Researcher: The target is a peptide-methionine (R)-S-oxide reductase from Bacteroidota, possibly just one domain: MKFIAMLLALSSLQMCSQVKQPTNSQKMENSTAKNNPYYSRTDRTKLNVPNTEWKKILSPEVYAIAREADTERPFTGKYNEFDELGEYYCTVCGNHLFRSDSKFSSTCGWPSFFEADKEGVAYHRDSSHGMERIEVVCKRCDSHLGHVFNDGPPPTGMRYCMNSVSLDFVGDSEK

The starting design is a 72-residue minibinder: MTLAELKRLGETDLDYRLLFFDAQNIAINDYFLSPEGPAKTEAKRRAYRRLRAKYRRKYERLKAKIARRDAA

Predicted structure:
């Protein structure tokens, strides 16, 4: 599944770069951040918020992926072929997760990082879909981020394969 | 220039930080294409060669920009 989808979607990437949304170039309003009292890029205190509350706050797409562990389709996420320098935070709660310095291009169809913020993520065994994988969740709010594999590059040998919907990017030029 | 040197220069210079990012992606794709790397099929090797070429073009373009910026 993973490698086959990666190969097929490589051709799709070239087509996706041509999708230039005339009217669909609207910047995502930061509406979830505006209407989300739990979002903080500086407060890393563990959250214990029930999913019934998150469902009121989060968009259906974010809720499905981050709280119900759905997976975005390969090659569709906004950070898949995204090379901007900056920091990646949890879409749900604002906790810091990755630096752009560890981001690399792969052929898997999702944004890939070789190293996570050690204070940003936690891990669970995942036996779903007939596979043994290691799930990566946000350490602050437990939202599903994606999975980590040991087929990554030096220096870590790790490949954090993340859903773009679970990530909120802040560019270095916005500092 | 080495990756370590580029990383150090990028700590205080955004152009060098981006140059480091491009150089790192070239090195990662070199690893993936190496005998020790995971790219074992011709389809995967073509894909990684394409990515490496992309970052090599970005690297050379930015390197030239920095040289013009720094020319005295």
């Amino acid at each position: 599944m993973k490698f086959i989808a990666m190969l097929l979607a490589l051709s799709s990437l070239q087509m996706c770069s041509q999708v230039k949304q005339p009217t669909n170039s609207q910047k995502m309003e930061n509406s979830t951040a505006k209407n989300n009292p739990y979002y903080s890029r500086t407060d890393r205190t563990k959250l214990n918020v029930p999913n019934t509350e998150w469902k009121k706050i989060l968009s259906p797409e974010v809720y499905a992926i981050a709280r119900e562990a759905d997976t975005e389709r390969p090659f569709t996420g906004k950070y898949n072929e995204f090379d901007e320098l900056g920091e990646y935070y949890c879409t749900v709660c604002g906790n810091h997760l990755f630096r752009s310095d560890s981001k690399f291009s792969s052929t898997c169809g999702w944004p890939s990082f070789f190293e996570a913020d050690k204070e940003g993520v936690a891990y669970h065994r995942d036996s779903s879909h007939g596979m043994e994988r290691i799930e990566v969740v946000c350490k602050r709010c437990d939202s599903h981020l994606g999975h980590v594999f040991n087929d990554g590059p030096p220096p870590t040998g790790m490949r954090y394969c993340m859903n773009s919907v679970s990530l909120d990017f802040v560019g270095d030029s916005e500092k | 220039m080495t990756l370590a040197e580029l990383k150090r220069l990028g700590e205080t210079d955004l152009d060098y930080r981006l140059l480091f990012f491009d150089a790192q992606n070239i090195a990662i794709n070199d690893y993936f294409l190496s005998p020790e790397g995971p790219a074992k099929t011709e389809a995967k090797r073509r894909a990684y060669r394409r990515l490496r070429a992309k970052y090599r073009r970005k690297y050379e373009r930015l390197k030239a920009k920095i040289a013009r910026r720094d020319a005295a």

Where do they meet?

Modeller: Mostly on the target's loops, where acidic Asp83 and Asp101 accompany a nonpolar surface of Leu85, Phe104, Phe114, Pro153 and Pro154, and a polar stretch from Ser105 to Thr107. The binder faces them with helices 2 and 3. All structures and outcomes here are computed predictions, not measurements. Each variant is compared with the parent sequence, the best design so far.

Researcher: What does Q24W do in the binder's helix 2?

Modeller: The modelled interface deteriorates. Gln24 hydrogen-bonds to the backbone of the target's Asp101 and rests against Phe114, whereas the tryptophan variant has no reliable placement. A bulky ring probably cannot reproduce that mix of polar and nonpolar contact.

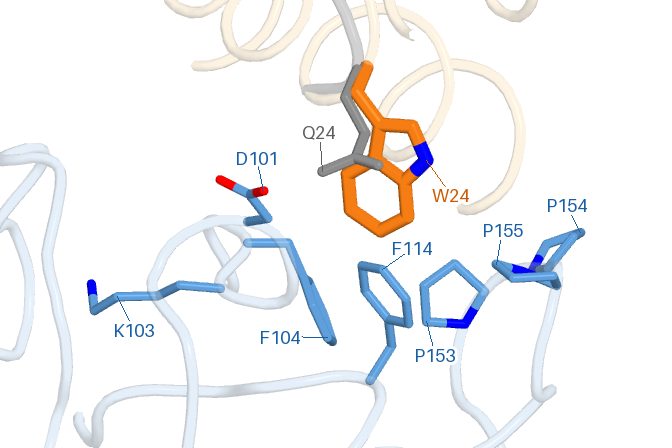
Q24W near target Asp101, Phe104 and Phe114, with the old side chain gray, the new one orange and target residues blue. Here and below, any dashes link polar atoms that lie close in one sampled model; the text goes by what most predictions agree on, which may be fewer bonds.

Researcher: And Y55S, in helix 3?

Modeller: The modelled interface deteriorates here too. Tyr55 lies against the target's Asp83 and Ser105 and hydrogen-bonds to both. Serine keeps a hydroxyl but presumably lacks the reach, and the binding position becomes uncertain.

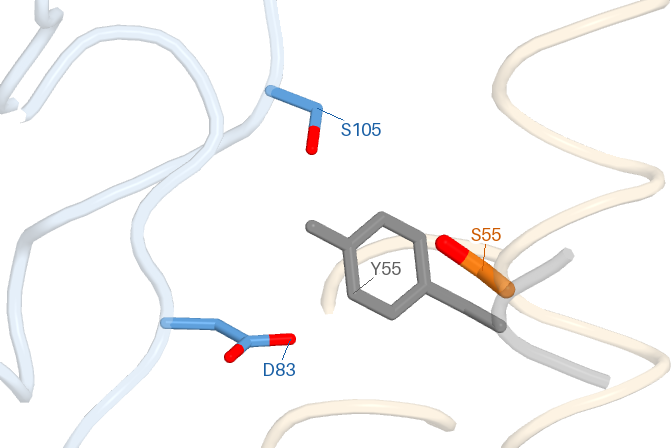
Y55S beside target Asp83 and Ser105.

Researcher: What about L18R with F32M, both in helix 2?

Modeller: The modelled interface improves greatly. Like the leucine, Arg18 leans on the target's Leu85, but it adds a hydrogen bond to the Asp83 backbone. Met32 covers target Phe104 and Pro153 as the phenylalanine does. Meanwhile, target Ser105 loses its backbone bond to binder Asn25 and its packing with Tyr55. A positive side chain plausibly suits this acidic loop, though the two substitutions cannot be credited separately. Both enter the parent sequence.

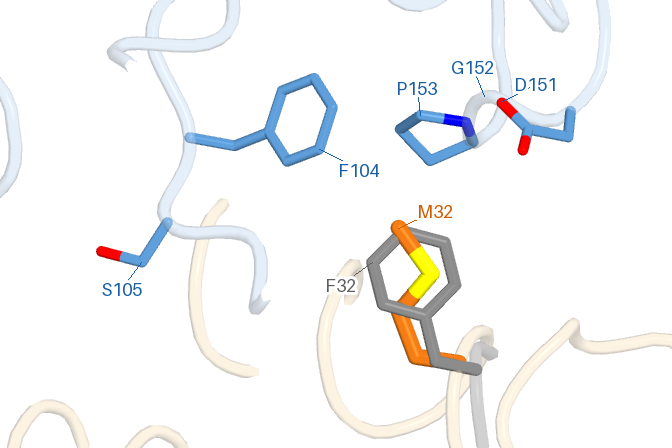
F32M beside target Phe104 and Pro153.

Researcher: How does R17L in helix 2 fare with A47G in helix 3?

Modeller: The modelled interface deteriorates sharply, leaving no dependable pose. Arg17 touches the target's Leu85 and forms salt bridges with Asp101 and Asp172, despite the like charge of Arg99 nearby. Leucine cannot make those bridges. Ala47 only grazes target Thr107, but glycine may loosen its helix, so either substitution could contribute.

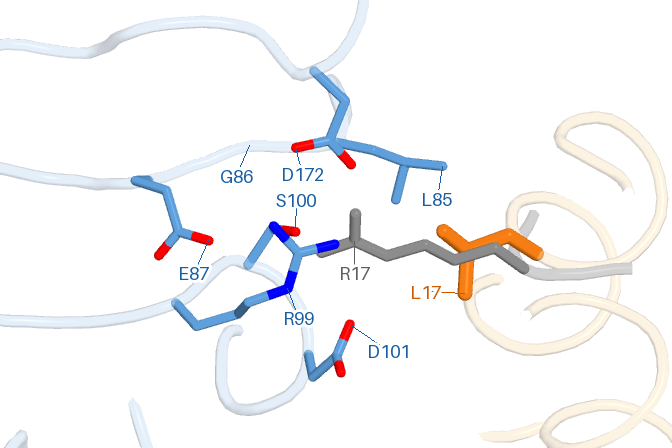
R17L among target Leu85, Arg99, Asp101 and Asp172.

Researcher: What happens with R18F?

Modeller: A large deterioration of the modelled interface follows, and the binder has no settled position. Phenylalanine could in principle cover the target's Leu85, but its ring cannot donate Arg18's hydrogen bond to the Asp83 backbone. Nonpolar contact alone seems a poor replacement.

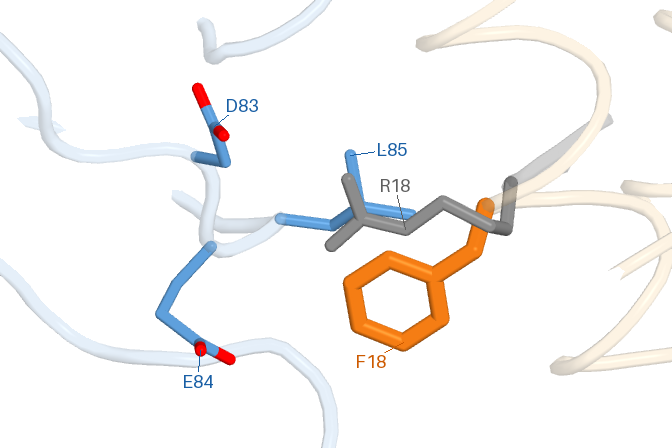
R18F beside target Asp83, Glu84 and Leu85.

Researcher: And R17Y together with Y31T, further along helix 2?

Modeller: The modelled interface deteriorates markedly. Tyr17 keeps contact with the target's Leu85 but trades the salt bridges for hydrogen bonds to Ser100. Tyr31 spans target Pro153 and Pro154, while threonine reaches only Pro154.

The binder also shifts. Its Lys7 pairs with target Asp101, its Pro38 meets Asp151, and its Asn25 regains the Ser105 backbone. However, binder Arg18 and Phe21 leave Leu85, and Met32 leaves Phe104. The new contacts apparently fail to offset the losses.

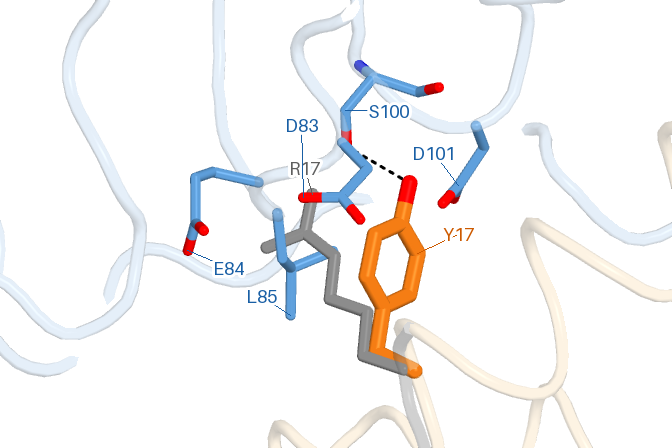
R17Y near target Leu85, Ser100 and Asp101, with the old binder laid onto the new pose.

Researcher: What comes of L51F, in helix 3?

Modeller: This improves the modelled interface. Leu51 contacts the target's Ser105, while phenylalanine extends to Ser106 as well, and binder Asn25 recovers its hydrogen bond to the Ser105 backbone. The broader ring probably fits this loop more fully. Phe51 joins the parent sequence.

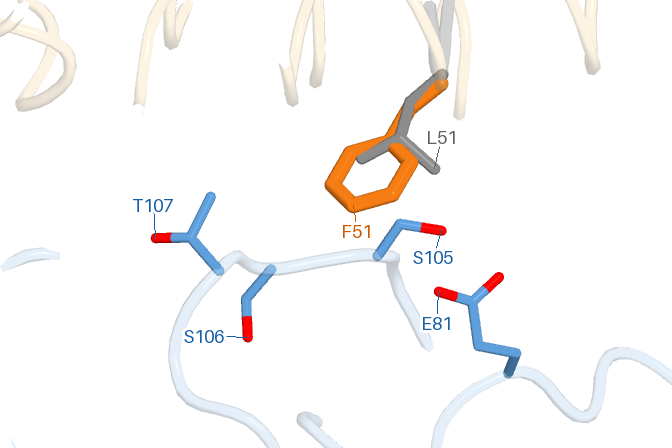
L51F beside target Ser105, Ser106 and Thr107.

Researcher: What about R17P with Y31I?

Modeller: The modelled interface deteriorates severely, and no trustworthy arrangement emerges. Proline removes Arg17's bridges to the target's Asp101 and Asp172 and tends to disrupt helices. Isoleucine removes the ring lying on target Pro153 and Pro154. This pair alone cannot apportion the loss.

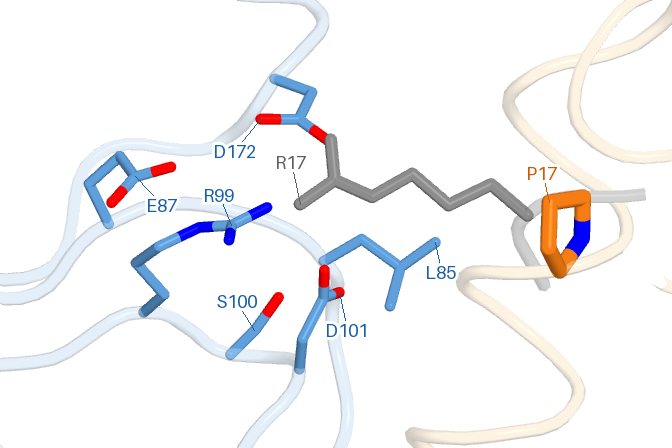
R17P near target Arg99, Asp101 and Asp172, with the variant laid onto the earlier design's pose.

Researcher: Does E11A, in helix 1, change anything?

Modeller: Yes, the modelled interface deteriorates substantially, and the binder's placement becomes unreliable. Glu11 has no consistent contact with the target, so the contacts do not explain this. An effect on the binder's own structure or charge balance is only a possibility.

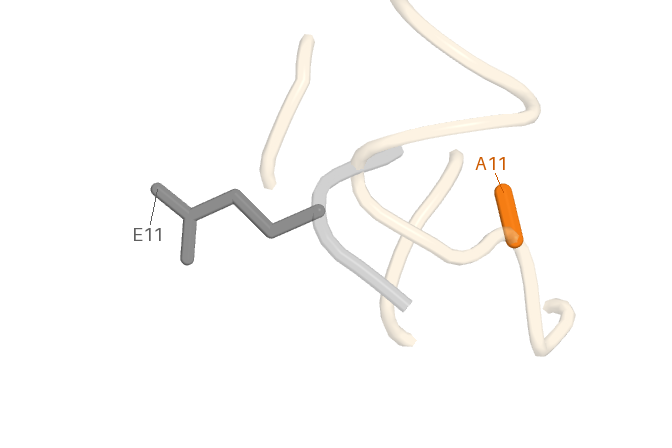
E11A with the variant laid onto the earlier design's pose, and no target residue close enough to draw.

Researcher: And P38L, in a binder loop, combined with F51V?

Modeller: Together they make the modelled interface deteriorate considerably. Pro38 brushes the target's Asp151, whereas Leu38 makes no lasting contact. Val51 keeps target Ser105 but loses Ser106. Binder Asn25 also lets go of the Ser105 backbone, although Ala47 settles against Thr107. This fits a preference for a larger side chain at 51, but losing the loop proline may matter too.

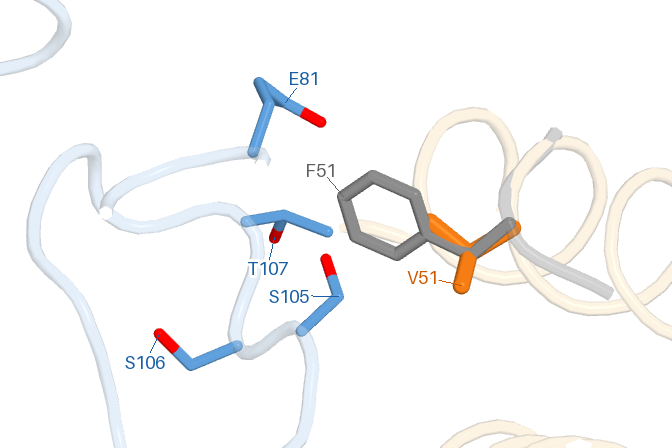
F51V beside target Ser105, Ser106 and Thr107.

Researcher: How about L6I, in helix 1?

Modeller: The modelled interface deteriorates steeply, with no convincing pose. Leu6 makes no regular contact with the target, so the interface offers no explanation. Isoleucine branches closer to the backbone and might disturb the binder's helix packing.

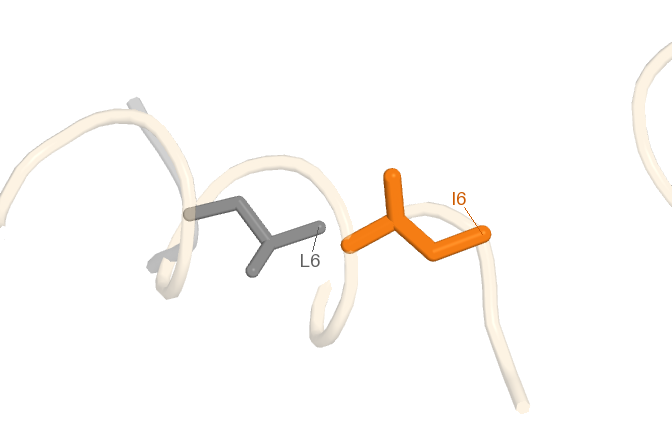
L6I with the variant laid onto the earlier design's pose, and no target residue near enough to show.

Researcher: What does R18N give?

Modeller: It gives a major deterioration of the modelled interface, and the binding position is unresolved. In the current parent sequence, Arg18 forms salt bridges with the target's Asp83 and Glu84, besides its backbone bond and Leu85 contact. Asparagine can donate hydrogen bonds but is short and neutral. Taken with leucine and phenylalanine, this suggests that length and positive charge both help here.

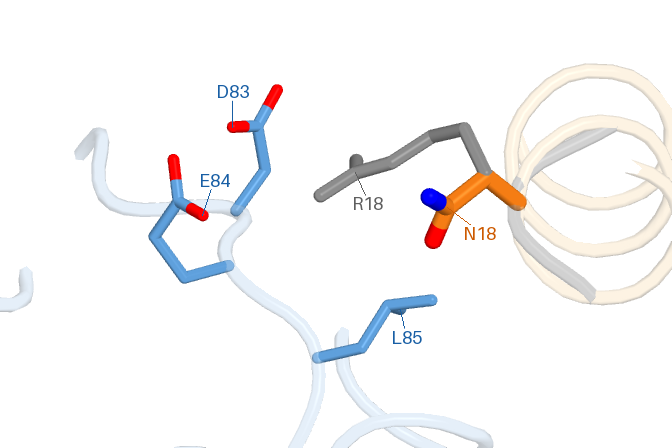
R18N near target Asp83, Glu84 and Leu85, with the variant laid onto the earlier design's pose.

Researcher: And R17S paired with Y31L?

Modeller: The modelled interface deteriorates heavily. Ser17 has none of arginine's salt bridges and scarcely reaches the target's Leu85, while Leu31 keeps Pro154 but loses Pro153. Binder Asn25 loses its bond to target Ser105, and Met32 comes off Phe104. Binder Lys54 gains a salt bridge to target Asp83, and Tyr55 packs against that residue, but these seem insufficient compensation.

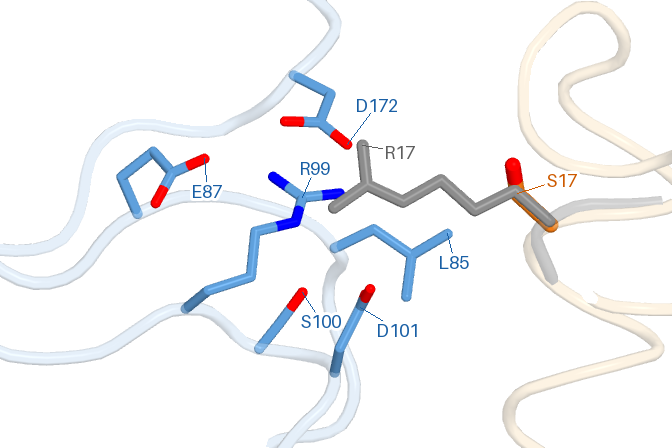
R17S among target Leu85, Arg99, Asp101 and Asp172.

Researcher: What does Y31I do by itself?

Modeller: Even alone, it makes the modelled interface deteriorate strongly, with no credible pose. Tyr31's flat ring lies across the target's Pro153 and Pro154, and aromatic rings often stack well on proline. Smaller, nonaromatic side chains probably cover this surface poorly, as threonine and leucine also suggest. The paired variants that alter Tyr31 therefore cannot establish how much Arg17 matters.

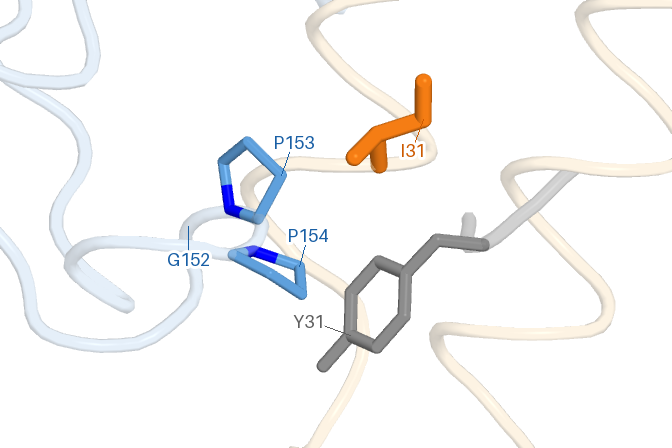
Y31I near target Gly152, Pro153 and Pro154, with the variant laid onto the earlier design's pose.

Researcher: What about D22Y in helix 2 with K65R in helix 3?

Modeller: The modelled interface improves, and both are carried forward. Neither position touches the target consistently, before or after. Binder Asn25 gains a hydrogen bond to the backbone of target Lys103, while Arg18 loses its bond to the Asp83 backbone. The effect appears indirect, and the contacts do not show which substitution is responsible.

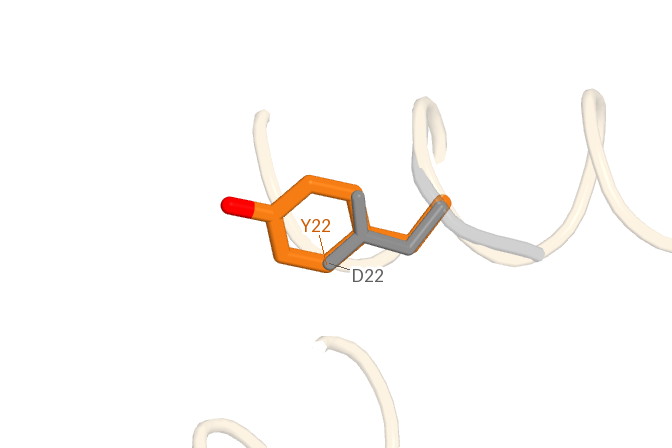
D22Y, with no target residue close enough to draw.

Researcher: Which design comes out best overall?

Modeller: That variant, carrying L18R, D22Y, F32M, L51F and K65R. Its modelled interface is greatly improved over the start and is predicted with confidence.

Its sequence is: MTLAELKRLGETDLDYRRLFFYAQNIAINDYMLSPEGPAKTEAKRRAYRRFRAKYRRKYERLKARIARRDAA

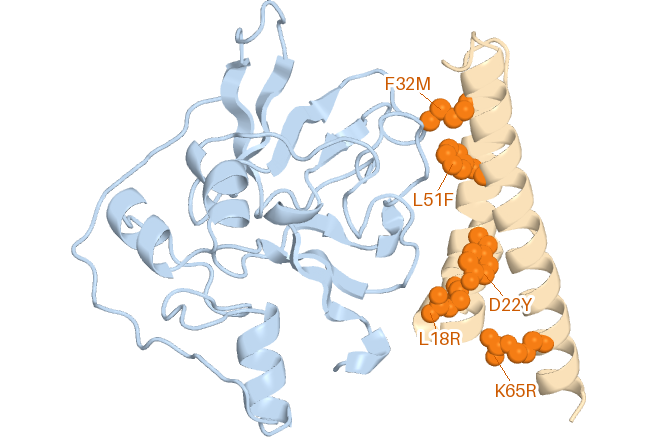
The final complex, with the target pale blue, the binder pale orange and side chains that differ from the start as orange spheres.

Researcher: So what does this target want from a binder?

Modeller: The predictions favor positive side chains facing its acidic residues. Binder Arg18 pairs with target Glu84 while resting on Leu85, Arg50 meets Glu81, and Lys58 meets Asp83. Arg17 bridges Asp101 and Asp172, though it is never varied alone.

They also favor broad packing: binder Tyr31 on the target's prolines, Phe51 along Ser105 and Ser106, and Tyr55 against Asp83. Binder Phe21, Ile28, Met32 and Tyr48 extend that coverage, without individual tests. The amides of Gln24 and Asn25 supply hydrogen bonds to the target's backbone.

The substitutions to avoid, on these predictions, are neutral residues at 18, tryptophan at 24, and smaller side chains at 31, 55 and probably 51. Binder Leu6 and Glu11 are also worth keeping, since even residues without steady target contact can strongly affect the modelled interface.